# Fitting a minibinder to DinB

A surface that mixes aromatic rings, hydroxyl groups and charges poses a double problem: a partner must cover its nonpolar patches while replacing the hydrogen bonds that its polar groups made with water. The damage-inducible protein DinB from Saprospirales presented such a site to a 72-residue minibinder. All structures and outcomes here were computed, and none was confirmed by experiment.

Target sequence: MTLDSLLKDYVAYNYWANERIIHWLKTKPAEKITLYVASSFPSLRATLLHIWAAEDIWLHRLQQISPTEFLSNTFQGTDEELFERLLQNSESFKNFINRQSSDFFDLTIAYKHTTGKQYEQYSAEIIQHCMQHSTFHRGQIITIARNLEITDPPKTDYIEYVRLKHSNLL

Starting binder: NLKLSPVMEKLLAPFAKMSLKEFKKYMKKNRGKYSPEQREALLEYMEAVAKGASDKELEKLVERLEEVFFKE

Here is the predicted structure of the unmutated complex.
């Protein structure tokens, strides 16, 4: 297994996990999506918005575009639009990374933080950060949901994804 | 004179004309729009402004606001 094949697999996992979470939450009473629960972000909606905002900005930066806004602070659309946009972006992230040659994973990406500060990071580190970040917040979604008496989460373990993939069950 | 990035000017604009009392009432009503860290950082900034804090103190608080609103 190579670095590029592992990272390509990781972004495919991320899309699979986001898809399972979103499809699950769409089966729940709509009013619970916006209810306040004390956490890093104050609701299921706010946590999903943060996942999308981070995946969006990092995907732009991997394409050498430095956005001047962060979606977490500016998005005012519906929950349904949020669900759709997150999944579309997560799939675009997967497709972009899967198109890249091995050279891409050795690149250093220069980008400007939304506040204007300049940074330089390896493309592989950016991908790792974004995938780890989304995984962390999906864990919080599970806990927030339990606080809302939603106790039937899908499996989103990376090893579950791998098992399904190797069995041709994705 | 405190220098704010364009994005921070836009972020803080809604609060610029609020008294500390008005801000606290706003924040109680809008608790669900902000993370706990964002609410705490905004309150610290607004308290410092109300006390006439130095530009140097306000710069540190703005750096904290940047951290919690643009946690990328």
């Amino acid at each position: 297994m190579t670095l590029d094949s592992l990272l390509k697999d990781y972004v495919a996992y991320n899309y699979w996990a986001n898809e399972r979470i979103i499809h699950w939450l769409k089966t729940k009473p709509a009013e619970k999506i916006t209810l306040y629960v004390a956490s890093s972000f104050p609701s299921l909606r706010a946590t999903l918005l943060h996942i999308w905002a981070a995946e969006d900005i990092w995907l732009h930066r991997l394409q050498q575009i430095s956005p001047t806004e962060f979606l977490s602070n500016t998005f005012q659309g519906t929950d349904e639009e949020l669900f759709e946009r997150l999944l579309q972006n997560s799939e675009s992230f997967k497709n972009f990374i899967n198109r890249q040659s091995s050279d891409f994973f050795d690149l250093t990406i220069a980008y400007k933080h939304t506040t204007g500060k300049q940074y330089e990071q390896y493309s592989a580190e950016i991908i790792q950060h974004c995938m780890q970040h989304s995984t962390f917040h999906r864990g919080q979604i599970i806990t927030i949901a339990r606080n809302l008496e939603i106790t039937d989460p899908p499996k989103t373990d990376y090893i579950e994804y791998v098992r399904l993939k190797h069995s041709n069950l994705l | 004179n405190l220098k704010l990035s364009p994005v921070m000017e836009k972020l803080l604009a809604p609060f610029a004309k609020m008294s500390l009392k008005e801000f606290k009432k706003y924040m109680k009503k809008n608790r669900g729009k902000y993370s706990p860290e964002q609410r705490e950082a905004l309150l610290e900034y607004m308290e410092a402004v109300a006390k006439g804090a130095s530009d140097k103190e306000l710069e540190k608080l703005v750096e904290r606001l940047e951290e919690v609103f643009f946690k990328e």

Each round mutated the best design so far.

## Asparagine in place of Val7, glutamine in place of Phe69

With these two mutations, the binder's engagement with the target was predicted to be severely impaired. Val7 had rested against target Thr114 and Thr115, and the backbone of Phe69 had hydrogen-bonded to target Asn73. The variant had no reliable placement and was dropped. Losing nonpolar surface at either position may have been responsible.

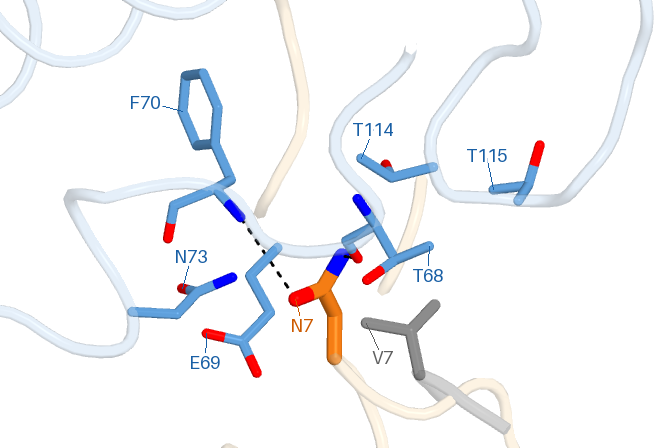
Asparagine (orange) in place of binder Val7 (gray), with target residues in blue, including Thr114 and Thr115. Each close-up shows one of several predicted models, with close polar atoms joined by dashes; the text follows the consensus of the predictions, so the two can differ.

## Leucine in place of Arg31, tyrosine in place of Gln38

This pair was modelled as binding far more loosely, and was discarded. Arg31 had both lain against and hydrogen-bonded to target Tyr36, while Gln38 only grazed target Asn73. Leucine's side chain cannot form such a bond, but without a trustworthy complex the cause remained open.

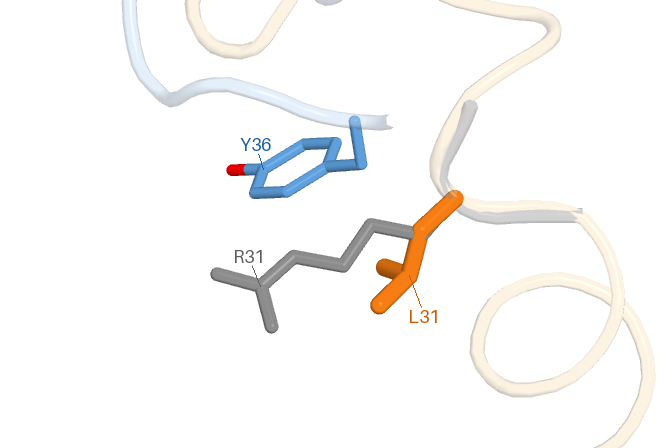
Leucine in place of binder Arg31, overlaid on the earlier pose beside target Tyr36.

## Phenylalanine in place of Leu11, asparagine in place of Gly32

The computed effect of these mutations on binding was favorable, and both were carried forward. Leu11 had made no consistent contact, whereas Phe11 just reached target Asn73. Gly32 had skimmed target Tyr36 and Pro42, and Asn32 supplied a side chain to lean on Tyr36.

The binder also shifted. Its Ser35 gained a hydrogen bond to the backbone of target Ser40, its Pro36 met target Ala38, and its Phe70 moved from target Thr114 to Asn73. Binder Val7 left target Thr115, and binder Phe69 lost its bond to target Asn73. The gain may have reflected this whole reseating.

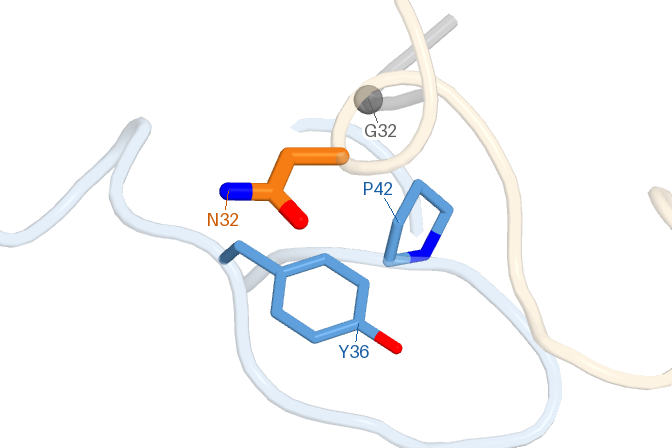
Asparagine in place of binder Gly32, with target Tyr36 and Pro42.

## Tyrosine in place of Glu72

For predicted binding, this mutation was highly detrimental, and glutamate stayed. Glu72, the binder's last residue, had nestled among target Ile57, Trp58, Phe70 and His113. It formed a salt bridge with target Arg61 and hydrogen bonds to His113 and Thr114, while its backbone bonded to target Trp58 and His129. The variant could not be docked with confidence, probably because a bulky neutral ring cannot stand in for a carboxylate.

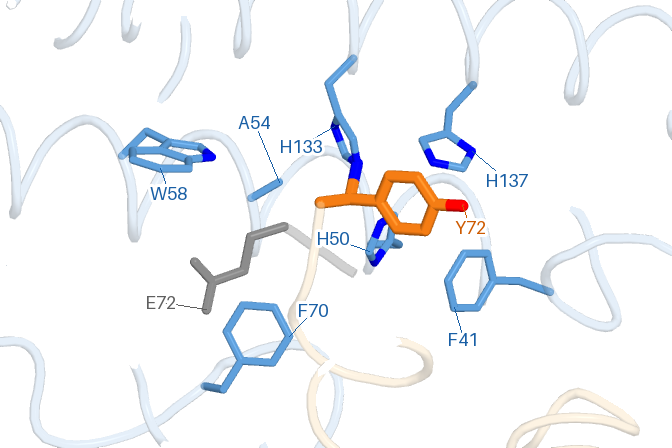
Tyrosine in place of binder Glu72, with target residues including His50, Trp58 and Phe70.

## Serine in place of Phe70

Set against the best design so far, the serine variant was far inferior in modelled binding and was rejected. Binder Phe70 had pressed against the target's own Phe70 and Asn73. No dependable arrangement survived its removal, suggesting that this patch needed a broad nonpolar face that serine lacks.

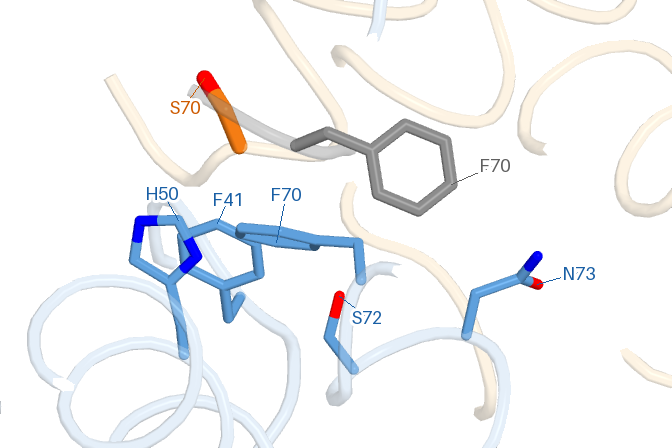
Serine in place of binder Phe70, overlaid on the earlier pose near target Phe70 and Asn73.

## Tyrosine in place of Asn32, tryptophan in place of Glu72

Together these mutations sharply lowered predicted affinity, and neither was kept. Asn32 had contacted target Tyr36, and Glu72 had held the polar network around target Arg61. The variant found no convincing position. Losing the carboxylate was a plausible cause, although Tyr32 may have contributed.

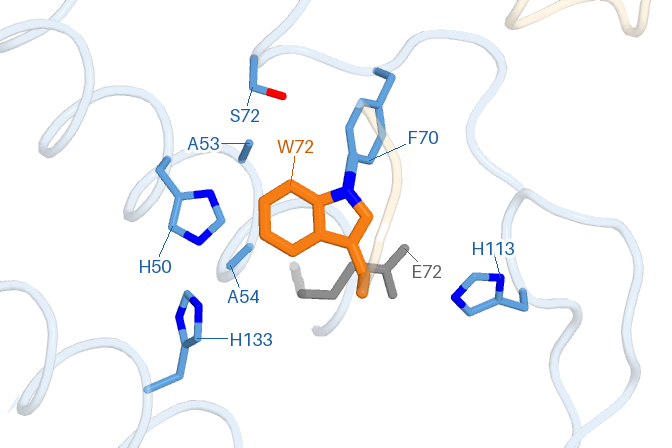
Tryptophan in place of binder Glu72, with target residues including His50, Phe70 and His113.

## Threonine in place of Lys33

With threonine here, engagement was expected to be greatly impaired, so lysine remained. Both residues merely brushed target Pro42. Elsewhere, binder Ser5 lost its packing against target Thr115, and binder Glu72 against target Ile57. These small changes did not readily explain so large a loss.

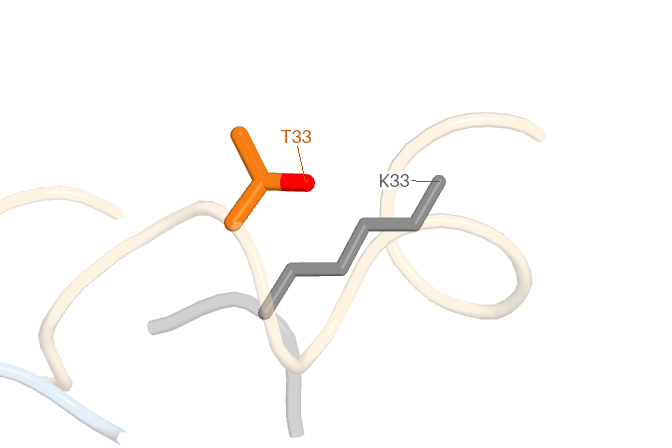
Threonine in place of binder Lys33, with no target residue close enough to draw.

## Isoleucine in place of Phe11, lysine in place of Phe70

This double mutant was predicted to bind much more loosely and was set aside. Phe11 had lightly touched target Asn73, and binder Phe70 had covered target Phe70 and Asn73. No credible complex emerged. As with serine, losing the ring at position 70 was a likely cause, though it was not isolated here.

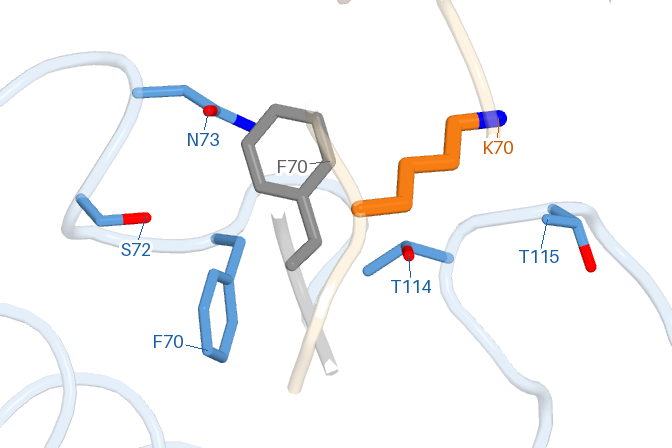
Lysine in place of binder Phe70, with target residues including Phe70 and Asn73.

## Asparagine in place of Val7, phenylalanine in place of Glu66

The modelled effect of this pair was strongly unfavorable, and it went no further. Val7 had sat against target Glu69 and Thr114, and Glu66 against target Thr115. Both variants containing Asn7 lacked a reliable placement, hinting that position 7 preferred a nonpolar group, but each carried a second mutation.

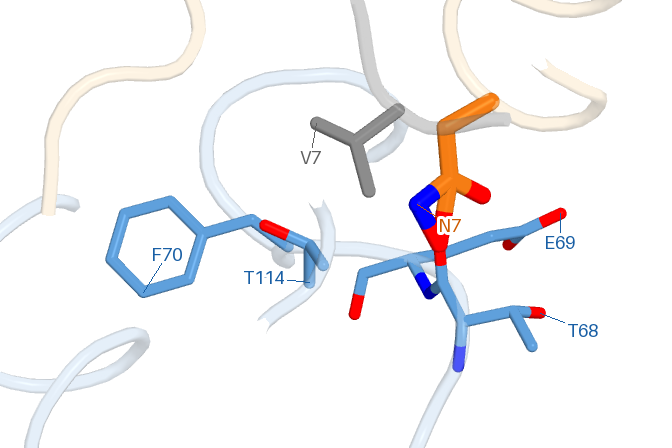
Asparagine in place of binder Val7, with target Thr68, Glu69, Phe70 and Thr114.

## Arginine in place of Lys33

For computed binding, arginine was about neutral, and lysine was retained. Contact with target Pro42 stayed marginal. Binder Glu72 gained a hydrogen bond to the backbone of target Thr114, while binder Ser35 lost its bond to target Ser40. Given the threonine result, length or positive charge may have mattered here.

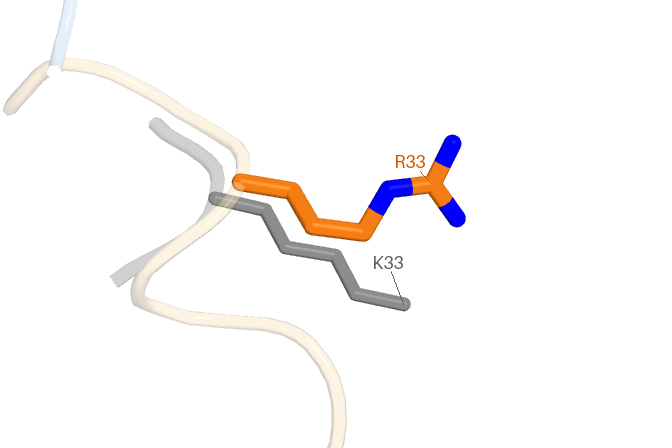
Arginine in place of binder Lys33, with no target residue near enough to show.

## Glutamine in place of Glu66

Compared with the best design so far, the glutamine variant was superior in predicted binding and replaced it. Gln66 kept the packing against target Thr115 and added a hydrogen bond to Thr114, while the backbone of binder Val7 gained one to target Asn73. An amide can donate hydrogen bonds as well as accept them, which probably suited this threonine loop better than a carboxylate did.

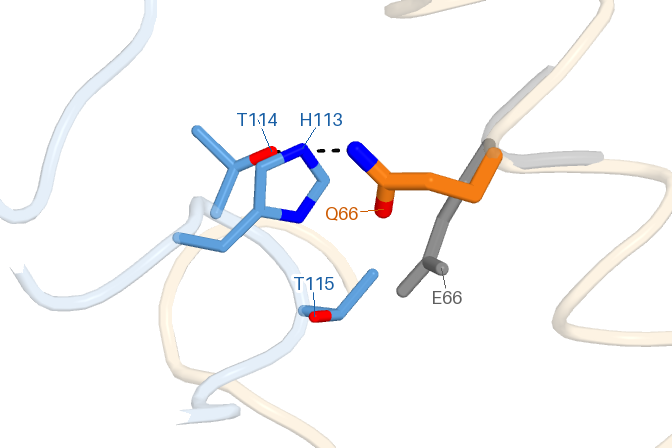
Glutamine in place of binder Glu66, with target His113, Thr114 and Thr115.

## Aspartate in place of Glu37, asparagine in place of Lys71

These mutations raised predicted affinity, and both were adopted. The shorter Asp37 gave up a glancing contact with target Ser39. Asn71 made the same backbone hydrogen bonds to target His50 and His133 as lysine had. The contacts did not explain the gain, and neither mutation could be credited alone.

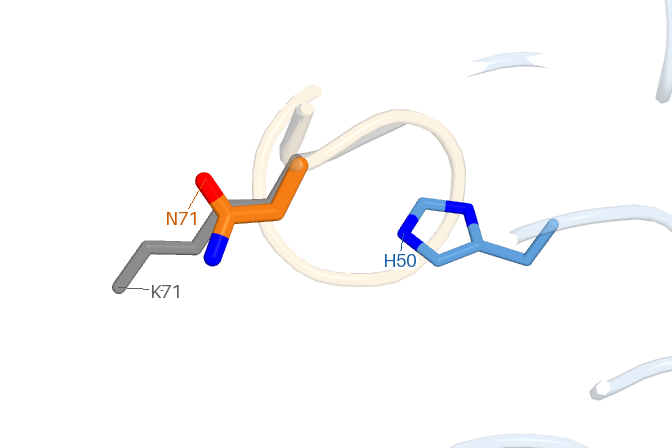
Asparagine in place of binder Lys71, with target His50.

## Valine in place of Ser5, methionine in place of Asn32

With this pair, engagement was predicted to be impaired, and both were dropped. Val5 still touched target Thr115 but lacked the hydroxyl that had bonded to the backbone of Thr114. Binder Gln66 also lost its bond to that threonine. Met32 preserved the contact with target Tyr36, so the lost hydrogen bonds offered a plausible, unproven explanation.

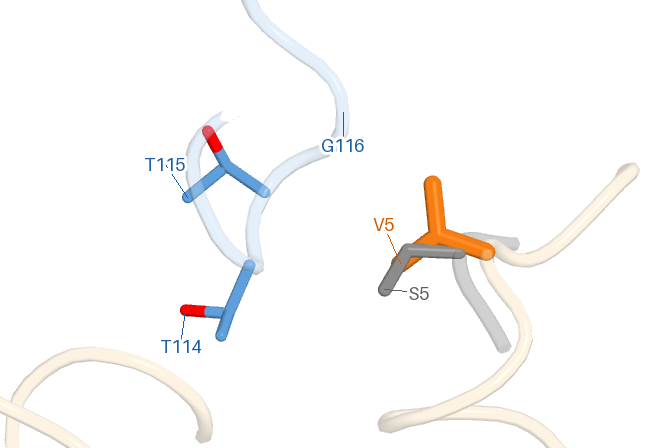
Valine in place of binder Ser5, with target Thr114, Thr115 and Gly116.

## Histidine in place of Glu72

The histidine variant was modelled as binding far more loosely and was rejected. Glu72 had fitted against target Ala54, Ile57 and Phe70 while keeping its salt bridge and hydrogen bonds. With histidine, the binder's position became uncertain. Histidine, tyrosine and tryptophan can all form hydrogen bonds, so negative charge or a slender shape was probably what they lacked.

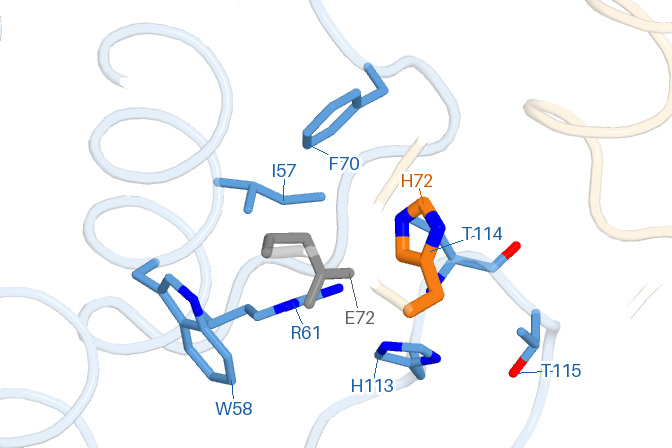
Histidine in place of binder Glu72, overlaid on the earlier pose near target Arg61, His113 and Thr114.

## Isoleucine in place of Phe70, threonine in place of Asn71

The computed effect of these mutations was very unfavorable, and neither was retained. Binder Phe70 had lain against target Phe70 and Asn73, and the Asn71 backbone had bonded to target His50 and His133. No well-defined complex remained. Isoleucine may have been a poor substitute for a flat ring, or the two β-branched residues may have strained the backbone.

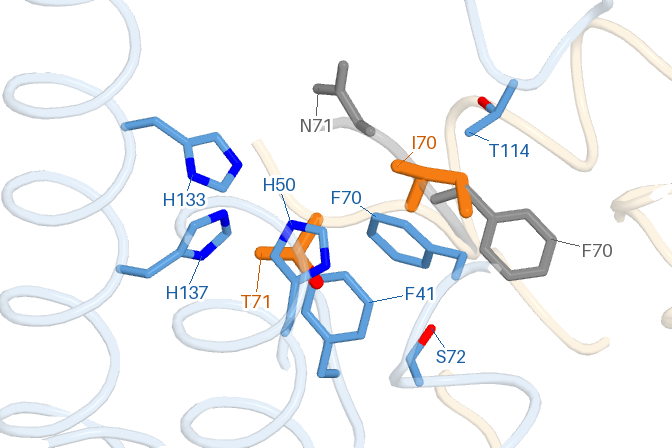
Isoleucine and threonine in place of binder Phe70 and Asn71, overlaid on the earlier pose near target His50, Phe70 and His133.

## The resulting design and the site's preferences

The best design overall came from round 12 and carried Phe11, Asn32, Asp37, Gln66 and Asn71. Its predicted binding was far better than the starting design's, and its interface was modelled with confidence.

Final binder: NLKLSPVMEKFLAPFAKMSLKEFKKYMKKNRNKYSPDQREALLEYMEAVAKGASDKELEKLVERLQEVFFNE

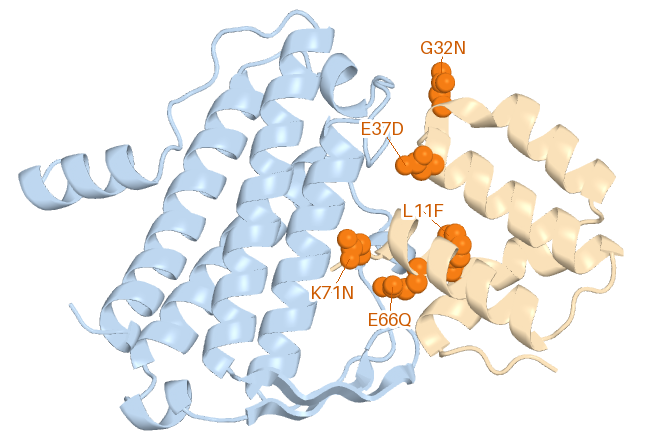
The final complex, with the target pale blue, the binder pale orange and the mutated side chains as orange spheres.

The predictions favored a binder anchored by its C-terminus: an aromatic ring at position 70 against target Phe70 and Asn73, a backbone at 71 bonded to target His50 and His133, and glutamate at 72 paired with target Arg61. Beside target Thr114, they favored neutral hydrogen-bonding side chains, as in binder Ser5 and Gln66.

Around this core, binder Val7 supplied nonpolar packing on the target loop from Thr68 to Phe70, binder Lys10 paired with target Glu69, and binder Phe11 met target Asn73. Binder Asn32, Ser35 and Pro36 engaged target Tyr36, Ser40 and Ala38, respectively.

The clearest things to avoid in the binder were a ring at 72, loss of the ring at 70, and threonine at 33, where long basic side chains fared better. Asparagine at 7 and valine at 5 were also suspect, although both were tried only alongside other mutations.